# Tuning an antibody Fv against a Flavobacteriaceae N-acetyltransferase

The starting design is an antibody Fv whose heavy chain (HC) and light chain (LC) sit against strands and loops near the N-terminus of a Flavobacteriaceae N-acetyltransferase. Every structure and binding effect described here is predicted by computation, not measured.

Target sequence: MKVSVEKNLERRRYETEVNGYTAFIEYIKAKNAIYLTHTEVPVQLEGHGVGTAMVKEVLNRLKEEGDKVAPLCPFVAAFIKKNREWVPMVADGYNVG

Starting design: VH: EVQLQQSGADLVKPGASVKLSCTASGFSSDGITFHWVKQRPEQGLEWIGRIRPDYGNTKYDPKFQGKATITTDTSSNTAYLQLSSLTSEDTAVYYCASIENINGKLVAYWGQGTSVTVSS VL: DIQMTQSPASLSASVGETVTITCRASGNILSFLAWYQQKQGKSPQLLVYSTSNLADGVPSRFSGSGSGTQYSLKINSLQPEDFGSYYCQHSFSAPSTFGGGTKLEIK

Folding the sequences together gives this model.
Amino acid sequence: MKVSVEKNLERRRYETEVNGYTAFIEYIKAKNAIYLTHTEVPVQLEGHGVGTAMVKEVLNRLKEEGDKVAPLCPFVAAFIKKNREWVPMVADGYNVG
Amino acid sequence: EVQLQQSGADLVKPGASVKLSCTASGFSSDGITFHWVKQRPEQGLEWIGRIRPDYGNTKYDPKFQGKATITTDTSSNTAYLQLSSLTSEDTAVYYCASIENINGKLVAYWGQGTSVTVSS
Amino acid sequence: DIQMTQSPASLSASVGETVTITCRASGNILSFLAWYQQKQGKSPQLLVYSTSNLADGVPSRFSGSGSGTQYSLKINSLQPEDFGSYYCQHSFSAPSTFGGGTKLEIK
Repeated sequence: MKVSVEKNLERRRYETEVNGYTAFIEYIKAKNAIYLTHTEVPVQLEGHGVGTAMVKEVLNRLKEEGDKVAPLCPFVAAFIKKNREWVPMVADGYNVG
Repeated sequence: EVQLQQSGADLVKPGASVKLSCTASGFSSDGITFHWVKQRPEQGLEWIGRIRPDYGNTKYDPKFQGKATITTDTSSNTAYLQLSSLTSEDTAVYYCASIENINGKLVAYWGQGTSVTVSS
Repeated sequence: DIQMTQSPASLSASVGETVTITCRASGNILSFLAWYQQKQGKSPQLLVYSTSNLADGVPSRFSGSGSGTQYSLKINSLQPEDFGSYYCQHSFSAPSTFGGGTKLEIK
């Protein structure tokens, strides 16, 4: 499953809109990494895999842009821990276990 | 009670532009998402696009890119649909609509429709 | 972008009959599908949202079902007031496209 993700520069988050509800991942741009700090999936979108699809699309976009990720958000960290192909994107000094 | 009141019918010439309005009243304090829908005579519904209340975020069907421009005036709770370079294909009724979640149930509000006739 | 294919385009049925209208999405819409009724000269009215939830005031003879890419609206025991046009619409993503519509005529 694939969702459309847009970067909201004003709110400093990646967003996906499904059925009129917005799920998002907040970020902070640091010198050597993109910190993914908080993930929110509205209750109305739970149970559909929207959160997981959004994380995957955000990571794809960051990979294409040459960025490394600090997965400070537990949801993102858990995703990478389960999907080890993304581990090379984790910035130095961080790990997902 | 939420109501969507649309502007009156328009008769316009090919090549001109028209700007339709849709004013919301009776909704809660946070503003609403306005959708615009086209219906040509004796034909189906076509989604044009929508504008969200936060900073005017818009999305359009690619078929209407360059034809339609959706804007809002938050002080008057009004959305606008501007149609440019009008042709006979733009002759239609145009609806505005809003889908609201009230206590976990969806409610759809539709304006009465605005008839646009493009004639030579 | 997701396209909705609705069938049949037109349908005639008698009062008391049961009819089914179908919509196929060109991709998975995760059950984010609505059904609208439009009577001639009037604005559309929401019948069903999220596949199977009846909007307030909609008679229980209407029901929606489906998942993935295949969805249906069923009208049991047709009444004279049920004639008109019916449209599905997905809301999974923009553009939130409509099906082509079904004109229901009652005899």

Numbering is sequential along each chain, and binder residues carry an HC or LC prefix.

The heavy chain supplies charge. In CDR-H2, HC Arg50 and HC Arg52 form salt bridges with target Glu17, HC Arg52 also hydrogen-bonds to target Thr22, and HC Lys59 pairs with target Glu6.

The light chain mostly supplies packing. LC Leu30 rests on target Met1, LC Phe92 on target Val18, and LC Phe32 against target Val18, Asn19, Leu45 and His48. LC Ser91 lies against target Asn19 and hydrogen-bonds to it, including backbone to backbone. This design is the first reference, the best so far, on which candidates are built and judged.

## LC Ser91 to Thr

What does an extra methyl group do at this CDR-L3 position? Predicted affinity is about the same, and the reference stays. Threonine retains a hydroxyl and reproduces serine's hydrogen bonds and packing with target Asn19.

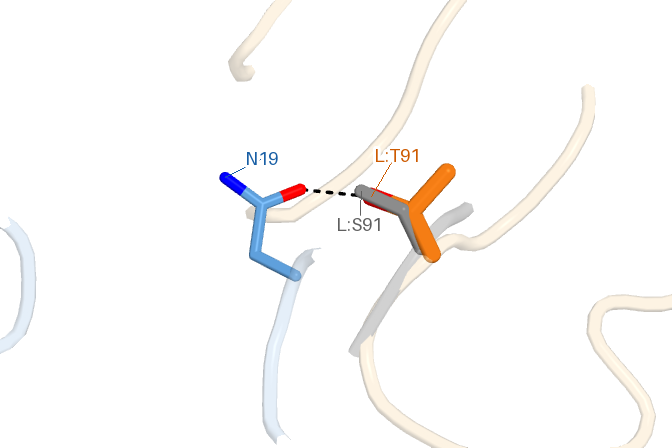
LC Ser91 to Thr beside target Asn19, with the old side chain gray, the new one orange and the target blue. Dashes in these pictures mark polar contacts in a single prediction; the text follows the consensus of the predictions, so the two can differ.

## LC Phe92 to His

Can histidine stand in for the neighboring phenylalanine? The substitution is computed to be strongly unfavorable. Phenylalanine covers target Val18, whereas the candidate has no reliable placement. A smaller, more polar ring probably suits that nonpolar surface poorly.

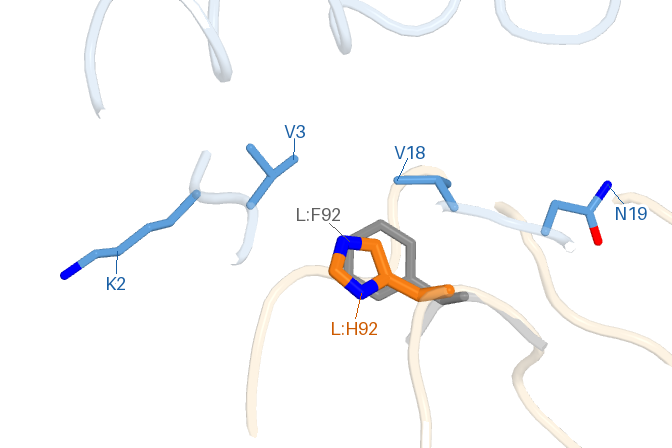
LC Phe92 to His, with target Lys2, Val3, Val18 and Asn19.

## HC Tyr55 to His

How does histidine fare in place of a CDR-H2 tyrosine? It is computed to be roughly neutral and is not kept. Tyrosine only grazes target Asn8 and Arg11, and histidine still brushes the latter, so little seems to be at stake.

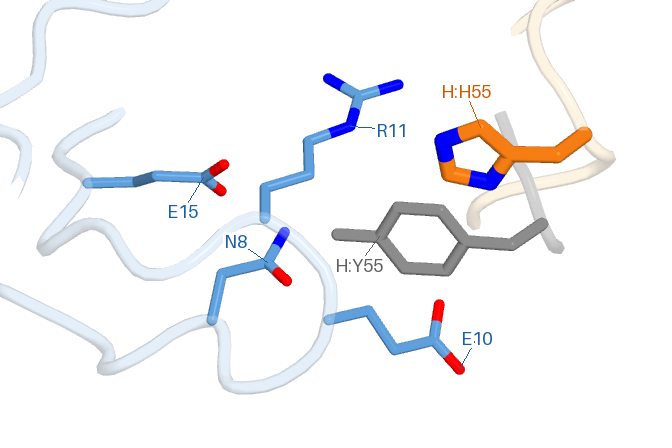
HC Tyr55 to His, with target Asn8, Glu10, Arg11 and Glu15.

## LC Ser91 to Leu

What if this serine becomes larger and nonpolar? Predicted affinity is lower. The candidate's position is uncertain, but leucine has no hydroxyl to offer target Asn19, and its bulk may disturb the close approach of the backbones.

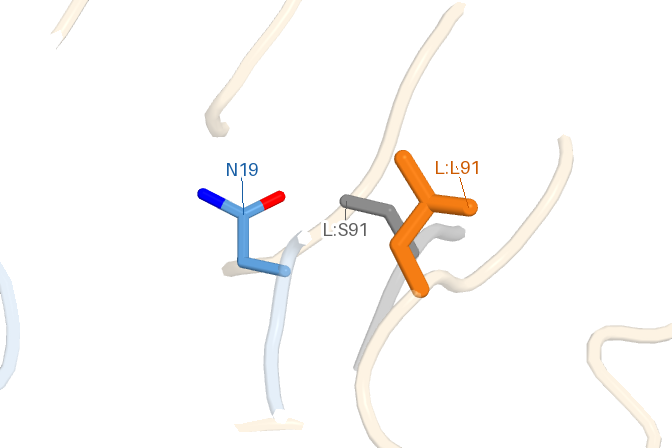
LC Ser91 to Leu beside target Asn19.

## LC Leu30 to Trp, LC Phe32 to Leu and LC Phe92 to Tyr

What comes of redistributing the rings across CDR-L1 and CDR-L3? Predicted affinity is much lower. The original residues cover the patch around target Met1, Val18 and Leu45, and no dependable arrangement replaces theirs. The fit is probably altered, though no single substitution can be blamed.

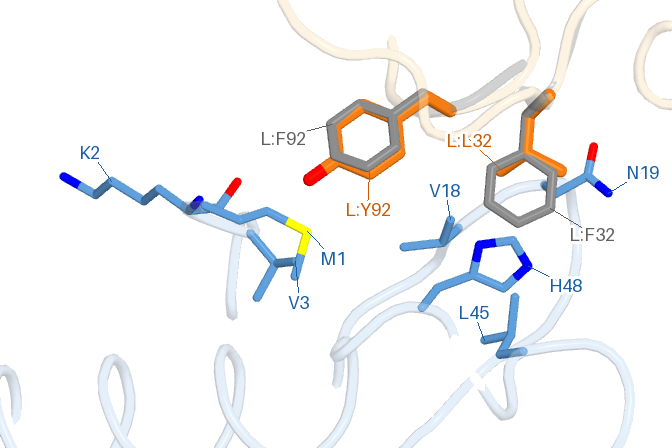
LC Phe92 to Tyr and LC Phe32 to Leu, overlaid on the reference pose near target Met1, Val18, Asn19, Leu45 and His48.

## LC Ser91 to Asp

Does a carboxylate suit the serine's place? It is computed to be unfavorable. The bound arrangement becomes uncertain, and with it the hydrogen bonding to target Asn19. With threonine tolerated but neither leucine nor aspartate, the site appears to prefer a small, neutral side chain bearing a hydroxyl.

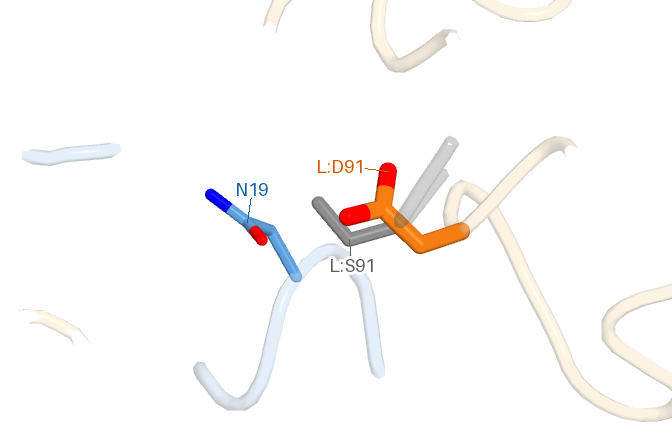
LC Ser91 to Asp beside target Asn19.

## HC Asn101 to Tyr, LC Phe32 to Leu and LC Phe92 to Trp

What happens when CDR-H3 gains a ring while both light-chain phenylalanines change size? The combination is computed to be highly unfavorable. HC Asn101 only skims target Tyr21, while the phenylalanines meet at target Val18. Disturbed packing there is a plausible cause, but the candidate cannot be placed well enough to tell.

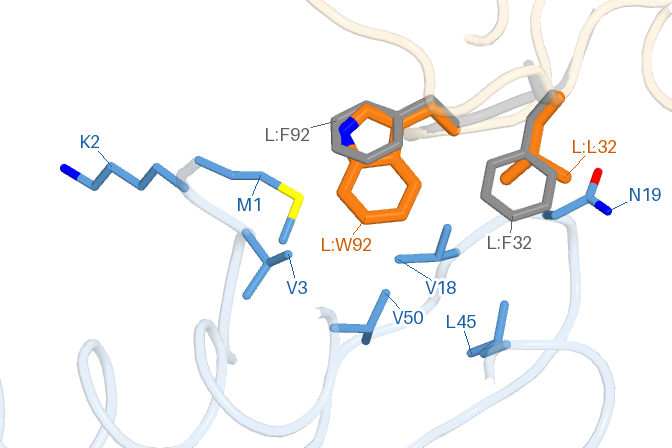
LC Phe92 to Trp and LC Phe32 to Leu, overlaid on the reference pose near target Met1, Val18, Asn19 and Leu45.

## HC Asp54 to Ile, LC Leu30 to Tyr and LC Phe32 to Tyr

How do tyrosines in CDR-L1 combine with the removal of a CDR-H2 charge? Predicted affinity is lower, and the new contacts are unresolved. HC Asp54 has no lasting target partner, whereas the light-chain pair lies on the patch around target Met1 and Val18. Added hydroxyls may fit poorly there, although an indirect heavy-chain effect is also possible.

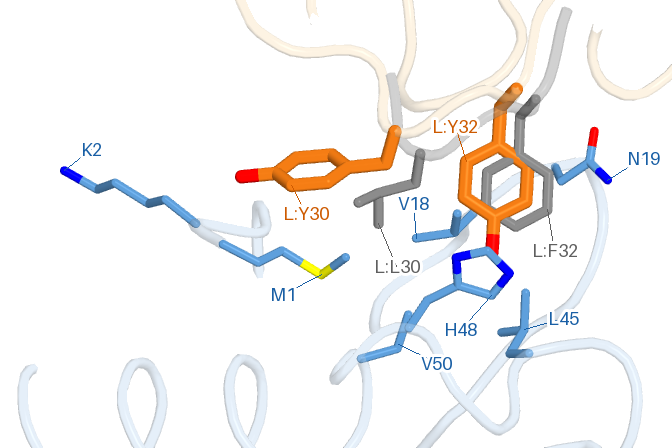
LC Phe32 to Tyr and LC Leu30 to Tyr, with target Met1, Val18, Asn19, Leu45 and His48.

## HC Arg50 to Thr

What follows when this CDR-H2 arginine becomes short and neutral? Predicted affinity is far lower, with no trustworthy bound structure. Threonine cannot reproduce the salt bridge to target Glu17. Since nothing else is substituted, the result suggests that HC Arg52 cannot make up for its missing neighbor.

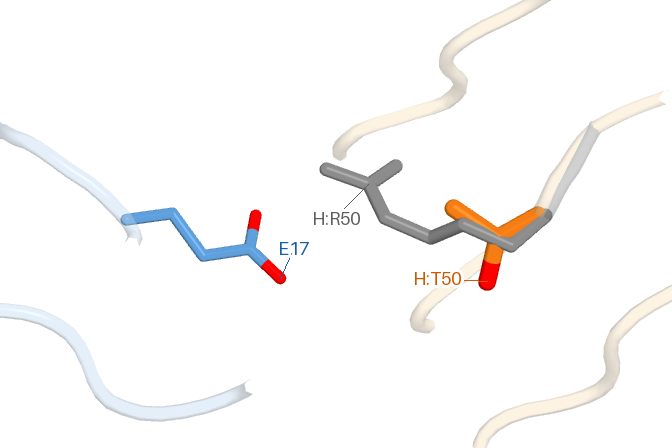
HC Arg50 to Thr, overlaid on the reference pose beside target Glu17.

## LC Phe92 to Tyr

What does a hydroxyl on this ring do by itself? It is computed to be unfavorable. Where the tyrosine settles is unclear, but a polar group may be costly to bury near target Val18. Histidine's result points the same way.

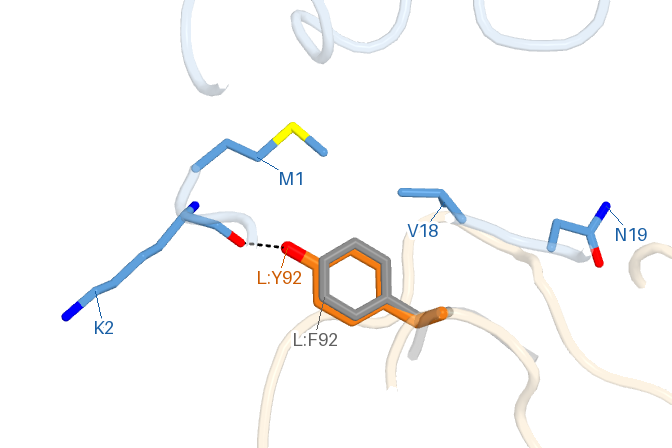
LC Phe92 to Tyr, with target Met1, Lys2, Val18 and Asn19.

## LC Leu30 to Ile

Does moving a side-chain branch matter in CDR-L1? Predicted affinity is higher, and this candidate becomes the reference. Isoleucine keeps the contact with target Met1 and also reaches target His48, while LC Phe92 now touches target Met1 too. The new shape seems to fit more snugly without adding bulk or polarity.

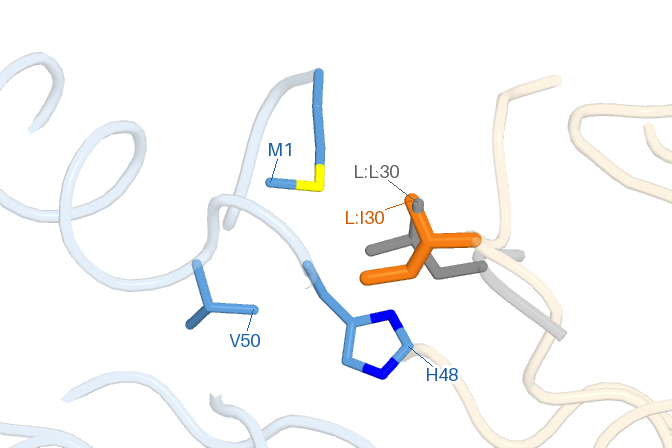
LC Leu30 to Ile, with target Met1, His48 and Val50.

## HC Lys59 to Gln, LC Phe32 to Ile and LC Phe92 to Tyr

What results from neutralizing a CDR-H2 lysine while replacing both phenylalanines? The set is computed to be strongly unfavorable and gives no clear binding geometry. Glutamine lacks the charge that pairs with target Glu6, and packing around target Met1 and Val18 probably suffers. The tyrosine was unfavorable alone, but the other substitutions' shares are unknown.

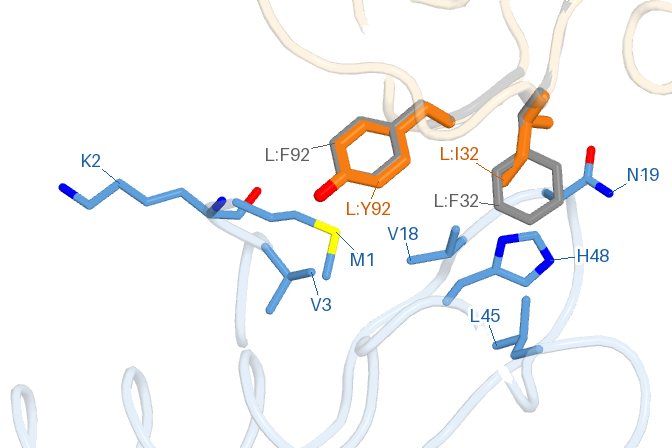
LC Phe92 to Tyr and LC Phe32 to Ile, overlaid on the reference pose near target Met1, Val18, Asn19, Leu45 and His48.

## HC Gly31 to Lys

How does a long, positive side chain fare in CDR-H1? It is computed to be favorable and joins LC Ile30 in the reference. Neither glycine nor lysine makes a persistent contact with the target, so the contacts here do not explain the gain.

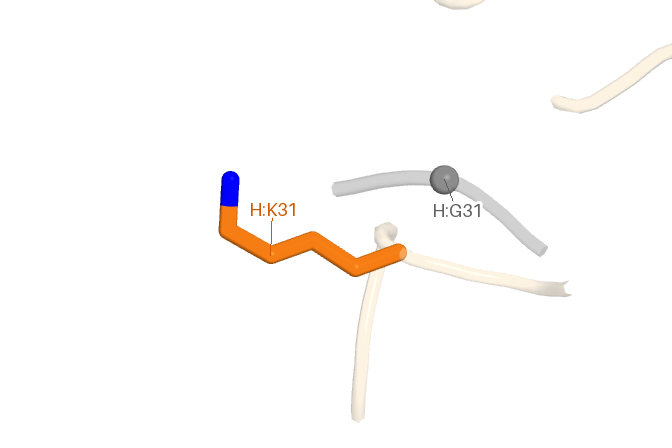
HC Gly31 to Lys, with no target residue near enough to draw.

## HC Arg52 to Gln, HC Tyr55 to Asn and LC Phe92 to Val

What do smaller side chains do across CDR-H2 and CDR-L3? Predicted affinity is much lower. In the current reference, HC Arg52 engages target Glu17 and Thr22, HC Tyr55 leans on target Arg11, and LC Phe92 spans target Met1, Val3 and Val18. The candidate lacks a reliable placement, and lost charge and reduced packing surface could both contribute.

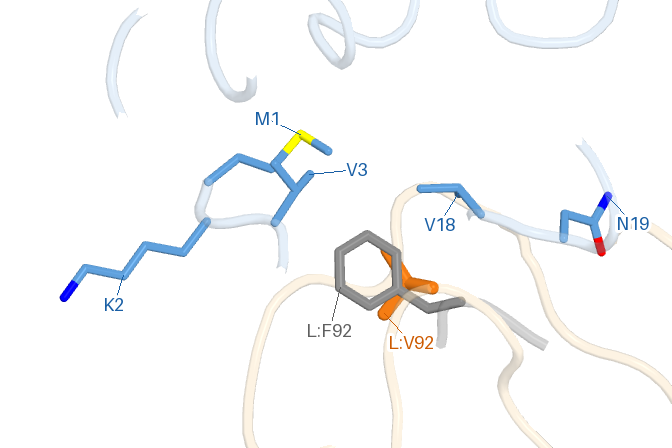
LC Phe92 to Val, with target Met1, Lys2, Val3, Val18 and Asn19.

## LC Thr51 to Ala, LC Ser93 to Asn and LC Ala94 to Pro

What about trimming a CDR-L2 residue while giving CDR-L3 an amide and a proline? Predicted affinity is higher, and all three substitutions are kept.

LC Ser93 only brushes target Glu17. The asparagine lies against target Val3 and Ser4, hydrogen-bonds to target Ser4 and Thr16, and also bonds to the backbone of target Ser4 and Glu17. An amide can both donate and accept hydrogen bonds, which probably suits these strands. LC Pro94 rests on target Glu17, where alanine had no stable contact, and may stiffen the loop. LC position 51 has no steady partner before or after.

Nearby, LC Phe92 gains packing with target Lys2 and a backbone hydrogen bond with target Asn19, while LC Ser91 loses its packing there. The contacts point toward CDR-L3, but no candidate separates the three substitutions.

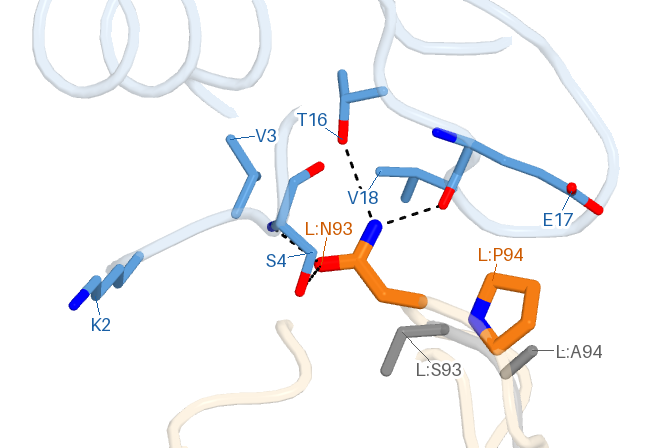
LC Ser93 to Asn and LC Ala94 to Pro, with target Val3, Ser4, Thr16 and Glu17.

## The resulting design

The best design overall carries HC Gly31 to Lys, LC Leu30 to Ile, LC Thr51 to Ala, LC Ser93 to Asn and LC Ala94 to Pro. Its predicted affinity is far higher than the starting design's, and its interface is modelled with moderate confidence.

Final sequence: VH: EVQLQQSGADLVKPGASVKLSCTASGFSSDKITFHWVKQRPEQGLEWIGRIRPDYGNTKYDPKFQGKATITTDTSSNTAYLQLSSLTSEDTAVYYCASIENINGKLVAYWGQGTSVTVSS VL: DIQMTQSPASLSASVGETVTITCRASGNIISFLAWYQQKQGKSPQLLVYSASNLADGVPSRFSGSGSGTQYSLKINSLQPEDFGSYYCQHSFNPPSTFGGGTKLEIK

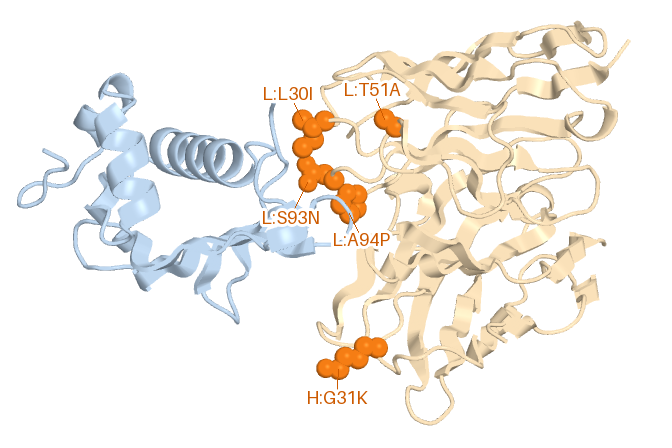
The whole final complex, with the target pale blue, the binder pale orange and side chains that differ from the start as orange spheres.

## What this target wants

The predictions favor positive side chains facing the target's acidic strand residues: HC Arg50 and HC Arg52 at target Glu17, and HC Lys59 at target Glu6. The evidence is clearest for HC Arg50, the only one replaced alone.

Around target Met1, Val18 and His48, they favor closely fitted nonpolar residues: LC Ile30, LC Phe92 and probably LC Phe32, which is changed only in combinations. In CDR-L3, they favor serine or threonine at LC position 91 against target Asn19, and LC Asn93 with LC Pro94 near target Ser4, Thr16 and Glu17, a pair tested only alongside LC Ala51. HC Lys31 is also favored, for reasons that remain unclear.

They weigh against removing HC Arg50, putting leucine's bulk or aspartate's charge at LC position 91, giving LC position 92 a more polar ring, and replacing several established contact residues at once.